Minibinder variants against a 2Fe-2S ferredoxin-type protein

The starting design is a 77-residue helical minibinder that rests its second and third helices against the target, a 2Fe-2S ferredoxin-type domain-containing protein. Every structure and binding effect described here is a computed estimate, plausible but unmeasured.

Target sequence: MSDEPTPLRNGPVATAAAGAVPDEITIKLDGRTTAAPYSAGDTILQTARMAGLQAPSSCEIGSCATCMARITHGSARMLNNDALEPDEVDEGWVLTCQALPTSCTVRVEYE

Starting design: QFHYDKDLMIDFARKMRKIVKKHAKKPKKKIRQLEHVERELKEGGKSPQTRKQMARLLKQIMRRFSKRVRKKIMALV

Here is the predicted structure of the unmutated complex.
Amino acid sequence: MSDEPTPLRNGPVATAAAGAVPDEITIKLDGRTTAAPYSAGDTILQTARMAGLQAPSSCEIGSCATCMARITHGSARMLNNDALEPDEVDEGWVLTCQALPTSCTVRVEYE
Amino acid sequence: QFHYDKDLMIDFARKMRKIVKKHAKKPKKKIRQLEHVERELKEGGKSPQTRKQMARLLKQIMRRFSKRVRKKIMALV
């Protein structure tokens, strides 16, 4: 709690500081939920792999959608996206092989 | 339905692709993804991991269709 919620940095309701990233990503895969430690610069897919999860992937360049999952809390940006339509991204779908967290809390659910 | 049978999954992906081609508003990316499923299963479908990944992808593709398109696909079952 000395490391309280980060929203106190820039105003009444700060959802992110410049360069805000989570300390960990909550990942639901195969009916199990894992808190995976996050390192700045890693994709969601790499974070899942470092936590020992068998996360789906194939092309890893943003074209095949094999790695896709849904962000249910938080946000991420994608380095490349040739597989998801804008309305799908608006619903929270993300290509985890291309996705970099942009919020302090991130929860991702694979189907 | 998606119990990791390679041949059934290939057949289902092929039938889905025909419906998507006829009825989906933005079919191109979904068709490419379904072709990817067919290709991966034909080339590596003996692998349980490959079958599991492709079954997951098929389910996710299905969820991203409109209700109208999903209804047409479910009629194939």
């Amino acid at each position: 709690m000395s490391d309280e919620p980060t929203p106190l940095r820039n105003g009444p309701v700060a959802t992110a500081a410049a360069g805000a990233v989570p300390d960990e990503i909550t990942i639901k895969l195969d009916g199990r939920t894992t808190a995976a430690p996050y390192s700045a610069g890693d994709t969601i897919l790499q974070t899942a792999r470092m936590a020992g999860l068998q996360a789906p992937s194939s092309c890893e360049i943003g074209s095949c959608a094999t790695c896709m999952a849904r962000i249910t809390h938080g946000s991420a940006r994608m380095l490349n996206n040739d597989a998801l339509e804008p309305d799908e991204v608006d619903e929270g779908w993300v290509l985890t092989c291309q996705a970099l967290p942009t919020s302090c809390t991130v929860r991702v659910e694979y189907e | 339905q998606f119990h990791y049978d390679k041949d059934l999954m290939i057949d289902f992906a092929r039938k889905m692709r025909k419906i998507v081609k006829k009825h989906a508003k933005k079919p191109k990316k979904k068709i490419r993804q379904l072709e990817h499923v067919e290709r991966e299963l034909k080339e590596g479908g003996k692998s349980p991991q490959t079958r599991k990944q492709m079954a997951r992808l098929l389910k996710q593709i299905m969820r991203r269709f409109s209700k109208r398109v999903r209804k047409k696909i479910m009629a194939l079952v």

Binder Lys26, in a loop, and Lys29 and Lys30, on helix 2, face an acidic stretch of the target containing Asp82, Glu85 and Glu88. Binder Arg32 and Gln33 hydrogen-bond to the backbone of that stretch, and binder His36 reaches target Ser58, Cys64 and Thr66. Helix 3 lies across target Pro56, Ala65, Met68 and Trp93, with salt bridges to target Asp30, Glu88 and Glu111. All mutations are in the binder, and each mutant is built on and compared with the running best, initially this design.

1. My read on lysine 30 to arginine, glutamine 33 to isoleucine, leucine 57 to isoleucine and arginine 63 to methionine is a predicted loss in affinity. Ile33 cannot make the glutamine's hydrogen bond to the backbone of target Ala83, and Met63 cannot form a salt bridge with target Glu111. Either may matter, but the mutant has no reliable placement from which to read new contacts. The starting design stays.

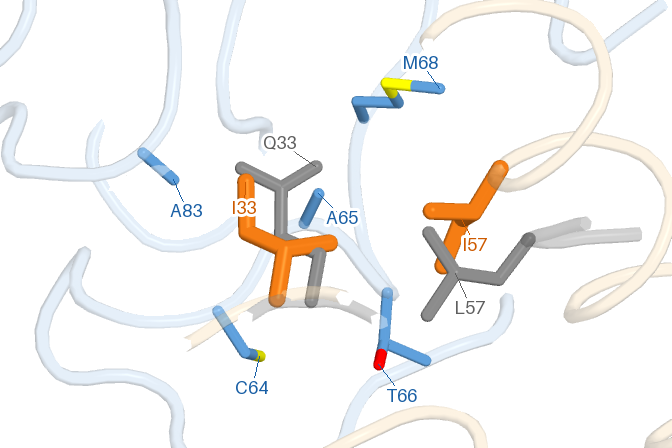
Glutamine 33 to isoleucine and leucine 57 to isoleucine near target Ala65, Thr66 and Ala83, with old side chains gray, new ones orange and target residues blue. Each close-up shows one of several predicted models, with close polar atoms joined by dashes; only those that persist from model to model count as bonds in the text.

2. Were the binder to take on lysine 26 to isoleucine, lysine 30 to asparagine, glutamine 33 to isoleucine and arginine 64 to proline, the expected result would be a large loss of binding. Three positive charges that met target Glu85 and Glu88 disappear, and proline may distort the end of helix 3. The bound arrangement is uncertain, so both explanations are inferences.

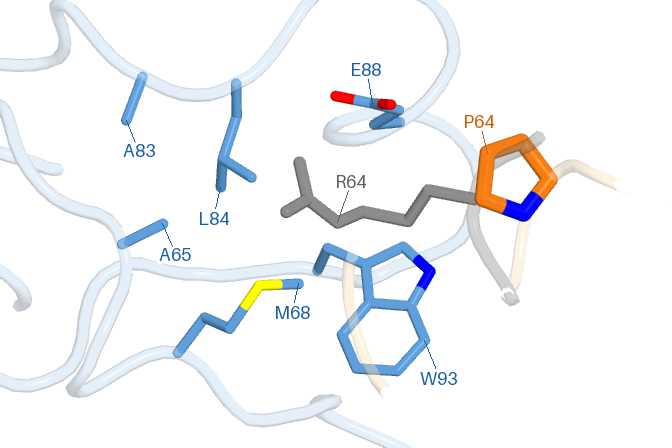
Arginine 64 to proline, overlaid on the earlier pose beside target Met68, Leu84, Glu88 and Trp93.

3. Swapping glutamine 33 to asparagine, arginine 56 to tyrosine, glutamine 60 to histidine and arginine 63 to leucine is predicted to leave a weaker binder. The two arginines take with them their salt bridges to target Asp30 and Glu111, and the shorter Asn33 may fail to reach the backbone of target Ala83. With no dependable complex, the four effects cannot be separated.

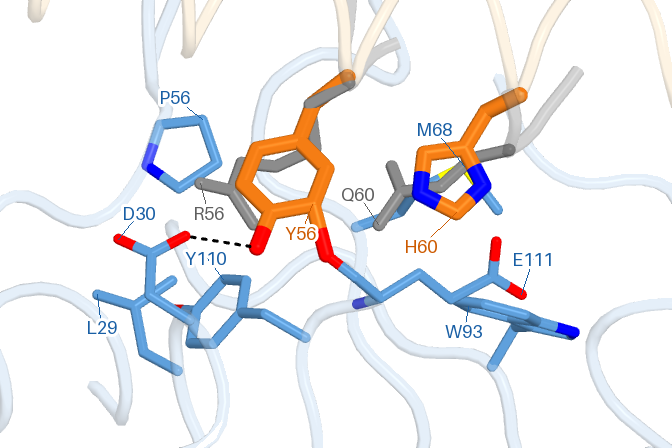
Glutamine 60 to histidine and arginine 56 to tyrosine near target Asp30, Pro56, Met68 and Glu111.

4. This mutant carries arginine 56 to tyrosine, leucine 57 to glutamine, glutamine 60 to histidine and arginine 63 to lysine; modelled binding is roughly preserved. Tyr56 gives up the salt bridge to target Asp30 and lies against target Leu29 and Pro56. Gln57 loses the leucine's contact with target Ala65 but hydrogen-bonds to target Thr66 and the Cys64 backbone. His60 keeps hold of target Met68 and adds Trp93 and Tyr110, while Lys63 touches target Trp93 and trades the Glu111 salt bridge for a backbone hydrogen bond. Gains and losses may cancel, and the starting design remains the running best.

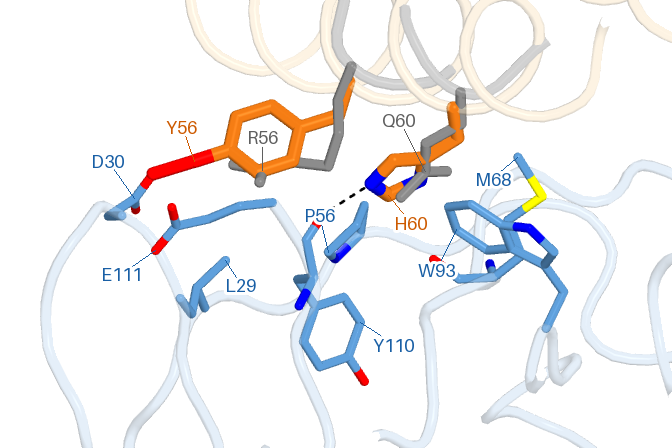
Arginine 56 to tyrosine and glutamine 60 to histidine among target Leu29, Pro56, Met68, Trp93 and Tyr110.

5. For arginine 56 to tyrosine alone, my read is a large predicted gain in affinity. At this helix 3 position, arginine pairs with target Asp30 and touches target Pro56 and Glu111. Tyrosine keeps the proline contact, rests against target Tyr110 and hydrogen-bonds to the backbone of target Met68. A ring tipped with a hydroxyl seems to suit this partly nonpolar patch better than a flexible charge does. Elsewhere, binder Gln60 gains a hydrogen bond to the backbone of target Glu111, while binder Gln53 and Arg63 lose their packing against target Thr66 and Glu111, respectively. The accompanying mutations in mutants 3 and 4 presumably offset the tyrosine's benefit. Tyr56 is carried forward.

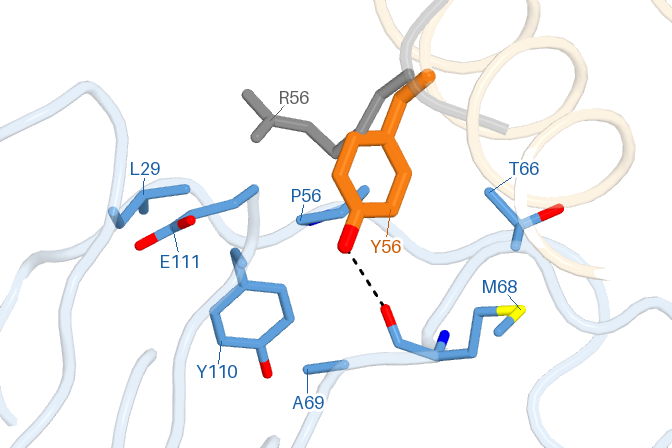
Arginine 56 to tyrosine beside target Pro56, Met68 and Tyr110.

6. Were the running best to take on glutamine 53 to aspartate, arginine 63 to leucine and phenylalanine 65 to glutamine, the computed result would be improved binding. Asp53 stays against target Pro56 but loses the hydrogen bond to the backbone of target Ser57. Leu63 lets go of target Trp93 and Glu111, and loop position 65 has no lasting contact before or after. Binder Arg64 shifts its packing from target Met68 to Trp93. These contacts do not explain the gain. All three mutations join the running best.

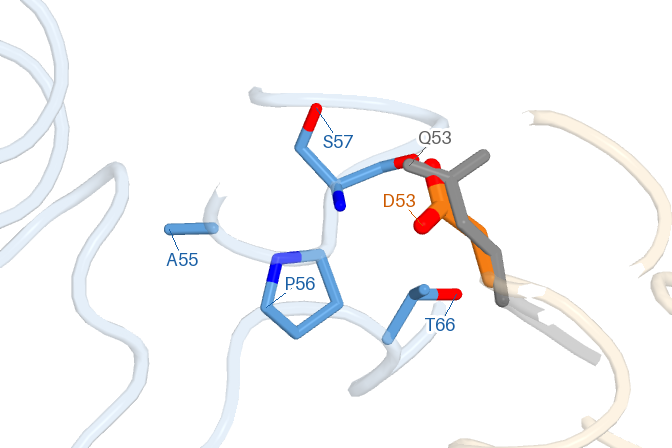
Glutamine 53 to aspartate near target Pro56, Ser57 and Thr66.

7. Changing lysine 29 to tyrosine, glutamine 33 to leucine and lysine 59 to histidine is expected to leave a much weaker binder. In the running best, Lys29 forms a salt bridge with target Glu85 and a hydrogen bond to the backbone of target Leu84, while binder Gln33 bonds to the backbone of target Ala83. Binder Lys59 only grazes target Glu111. The lost polar contacts on helix 2 are the likelier cause, though the mutant cannot be placed with confidence.

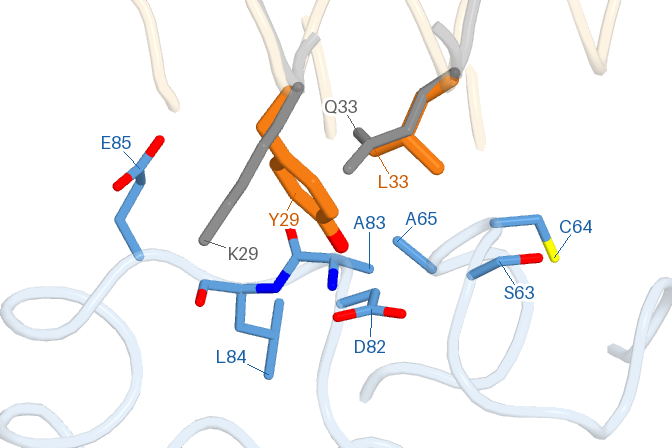
Lysine 29 to tyrosine and glutamine 33 to leucine, overlaid on the earlier pose near target Ala65, Ala83, Leu84 and Glu85.

8. This mutant carries lysine 26 to glutamate, aspartate 53 to leucine and leucine 57 to tyrosine; predicted binding is greatly diminished. Glu26 puts a negative charge where lysine lay against target Glu85, and Tyr57 may be too bulky for the leucine's place over target Ala65 and Thr66. Leu53 also changes the side chain facing target Pro56. No trustworthy pose emerges to confirm repulsion or crowding.

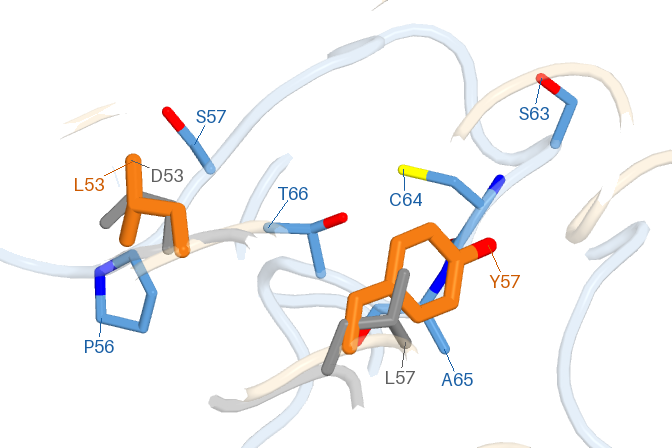
Leucine 57 to tyrosine and aspartate 53 to leucine near target Pro56, Ala65 and Thr66.

9. My read on lysine 29 to glutamine, leucine 57 to phenylalanine and arginine 64 to tyrosine is a steep fall in computed affinity. Gln29 lacks the charge that paired with target Glu85, Phe57 again brings a ring to the spot facing target Ala65 and Thr66, and Tyr64 replaces an arginine lying against target Glu88 and Trp93. The complex is too uncertain to assign the loss to any one of them.

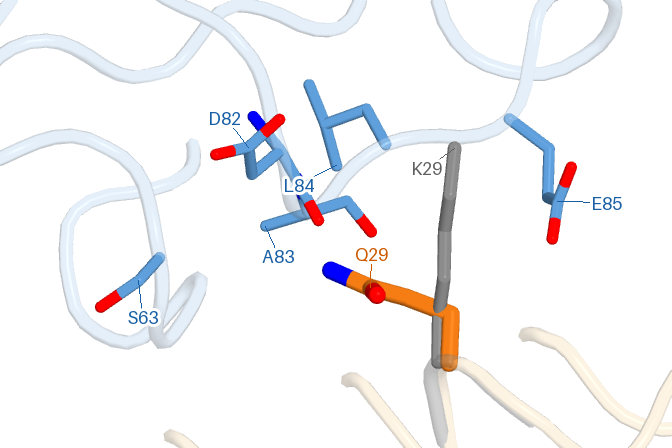
Lysine 29 to glutamine, overlaid on the earlier pose beside target Ala83, Leu84 and Glu85.

10. Were the binder to adopt arginine 32 to leucine, tyrosine 56 to glutamate and glutamine 60 to methionine, predicted binding would drop sharply. Leu32 has no side-chain donor for the backbone of target Asp82, and Glu56 replaces the ring that lay against target Pro56 and Tyr110 with a negative charge. Mutant 5 makes the missing tyrosine a natural suspect. Whether Met60 keeps the contact with target Met68 is unknown, because the pose is unresolved.

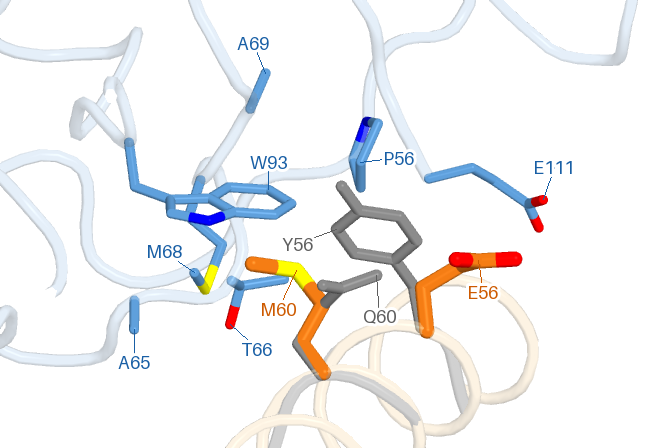
Tyrosine 56 to glutamate and glutamine 60 to methionine, overlaid on the earlier pose near target Pro56, Met68 and Trp93.

11. Swapping glutamate 40 to lysine, aspartate 53 to glutamate and lysine 59 to histidine leaves a binder modelled as weaker. Binder positions 40 and 59 only brush target Ser58 and Glu111, both before and after. Glu53 stays on target Pro56 and adds a hydrogen bond to the backbone of target Ser57, and binder Gln60 gains contact with target Trp93. The contacts offer no explanation for the loss, and mutant 6 remains the running best.

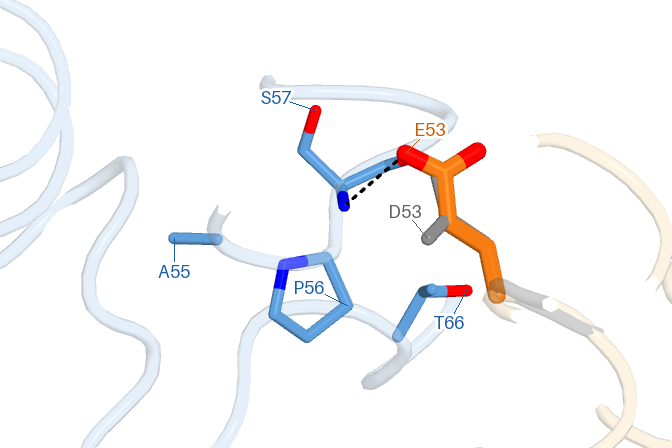
Aspartate 53 to glutamate beside target Pro56 and Ser57.

12. This mutant carries lysine 29 to arginine, arginine 32 to proline, lysine 52 to leucine and leucine 57 to proline; expected binding is severely reduced. Proline lacks the backbone hydrogen that holds a helical turn together, and here one enters each interface helix. Leu52 also forfeits the salt bridge to target Asp30. Damaged helices are a plausible reason that no convincing complex appears.

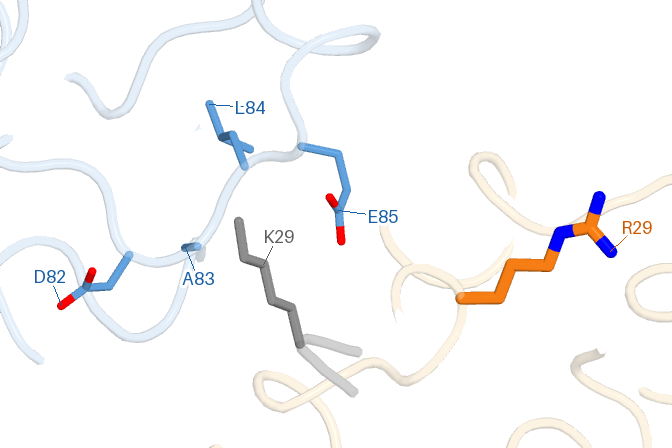
Lysine 29 to arginine, overlaid on the earlier pose near target Asp82, Ala83, Leu84 and Glu85.

13. My read on aspartate 7 to histidine, isoleucine 19 to leucine, glutamine 60 to arginine and arginine 64 to tyrosine is a predicted gain in affinity. Arg60 keeps the glutamine's contact with target Met68, adds target Trp93 and hydrogen-bonds to the backbone of target Glu111. Tyr64 leaves target Trp93 to lie along target Glu85, Asp87 and Glu88, hydrogen-bonding to the aspartate. Binder Asp53 also gains a bond to the backbone of target Ser57. Positions 7 and 19, on helix 1, make no persistent target contact, so the helix 3 pair is the likelier source, though nothing isolates it. Tyr64 also appears in mutant 9, so its neighbours evidently matter to the outcome. All four mutations are carried forward.

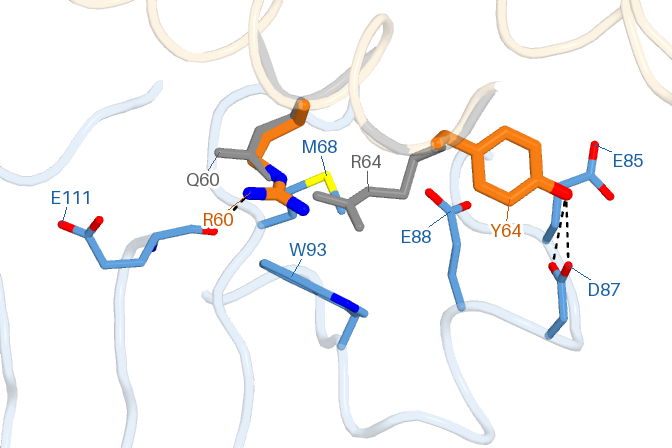
Arginine 64 to tyrosine and glutamine 60 to arginine among target Met68, Asp87, Glu88, Trp93 and Glu111.

14. Were the running best to take on lysine 26 to tyrosine, lysine 30 to asparagine and arginine 60 to tyrosine, the modelled result would be far weaker binding. Two positive charges facing target Glu85 and Glu88 vanish, and a rigid Tyr60 may be unable to follow the arginine across target Met68 and Trp93 to Glu111. The mutant's own contacts cannot be established.

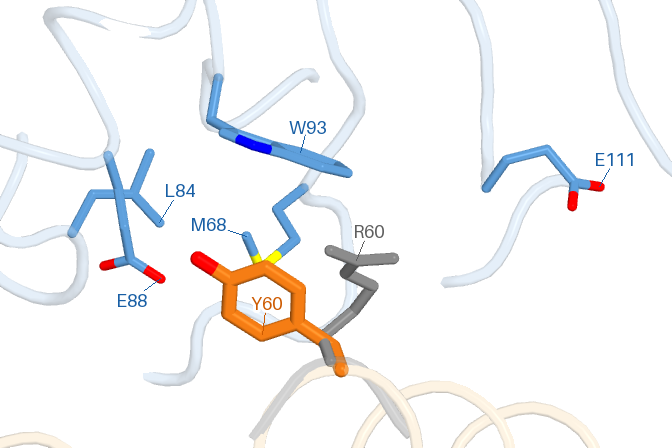
Arginine 60 to tyrosine, overlaid on the earlier pose near target Met68, Trp93 and Glu111.

15. Changing only lysine 26 to isoleucine is predicted to leave a much weaker binder, with no reliable pose. This loop lysine merely rests against target Glu85, so its contact understates its importance. Its charge may complement the whole acidic stretch, or branched isoleucine may disturb the loop. The charge explanation also fits mutants 2, 8 and 14, which all replace this lysine.

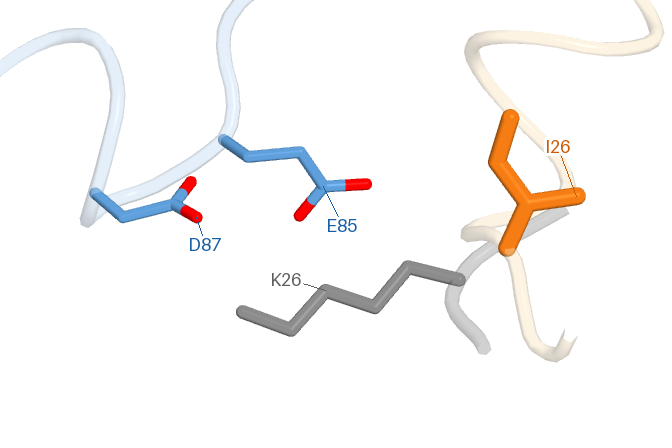
Lysine 26 to isoleucine, overlaid on the earlier pose beside target Glu85 and Asp87.

16. This mutant carries lysine 29 to tyrosine, tyrosine 56 to valine and arginine 60 to tyrosine; computed binding is greatly diminished. Tyr29 cannot form the salt bridge to target Glu85, Val56 has neither the ring nor the hydroxyl that met target Tyr110 and Met68, and Tyr60 may lose the bond to target Glu111. Both helices probably suffer, although the placement is too doubtful to show it.

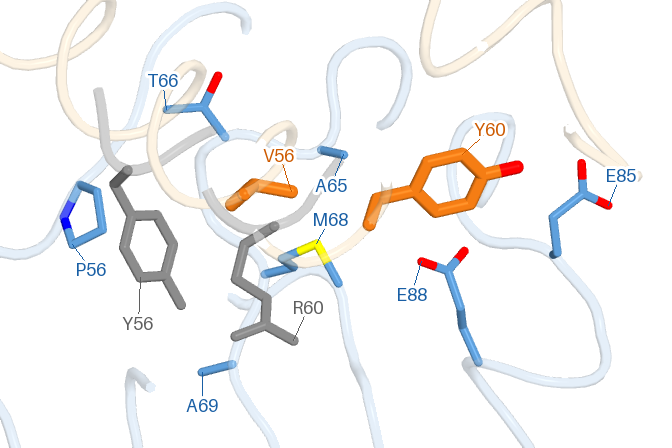
Tyrosine 56 to valine and arginine 60 to tyrosine, overlaid on the earlier pose near target Pro56, Thr66 and Met68.

The overall best is mutant 13, which has a confidently modelled interface and is predicted to bind far better than the start. It carries His7, Leu19, Asp53, Tyr56, Arg60, Leu63, Tyr64 and Gln65.

Final design: QFHYDKHLMIDFARKMRKLVKKHAKKPKKKIRQLEHVERELKEGGKSPQTRKDMAYLLKRIMLYQSKRVRKKIMALV

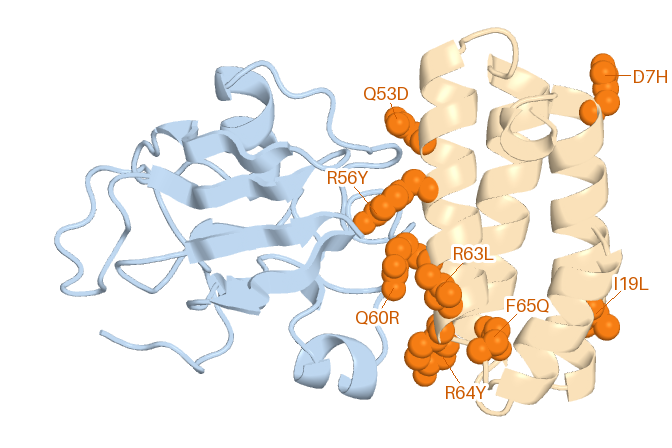
The whole final complex, with the target pale blue, the binder pale orange and side chains that differ from the start as orange spheres.

Against this target, the predictions favor positive charge facing the acidic stretch from Asp82 to Glu88. Binder Lys26, Lys29 and Lys30 supply it, with the most direct evidence for Lys26. Beside them, the best design keeps hydrogen-bond donors at binder Arg32 and Gln33 for the target backbone, and binder His36 for target Ser58.

On helix 3, the clearest preference is tyrosine at position 56, whose ring meets target Pro56 and Tyr110 while it bonds to the backbone of target Met68. Supported only in combination are Lys52 for target Asp30, a medium-sized Leu57 over target Ala65 and Thr66, a long Arg60 across target Met68 and Trp93, and Tyr64 beside target Asp87. Binder position 63 can do without a target contact.

The predictions disfavor mutants that strip the lysines facing the acidic stretch, replace Gln33 or Tyr56, put an aromatic ring at position 57 or place proline in an interface helix, though most of these warnings rest on several mutations made together.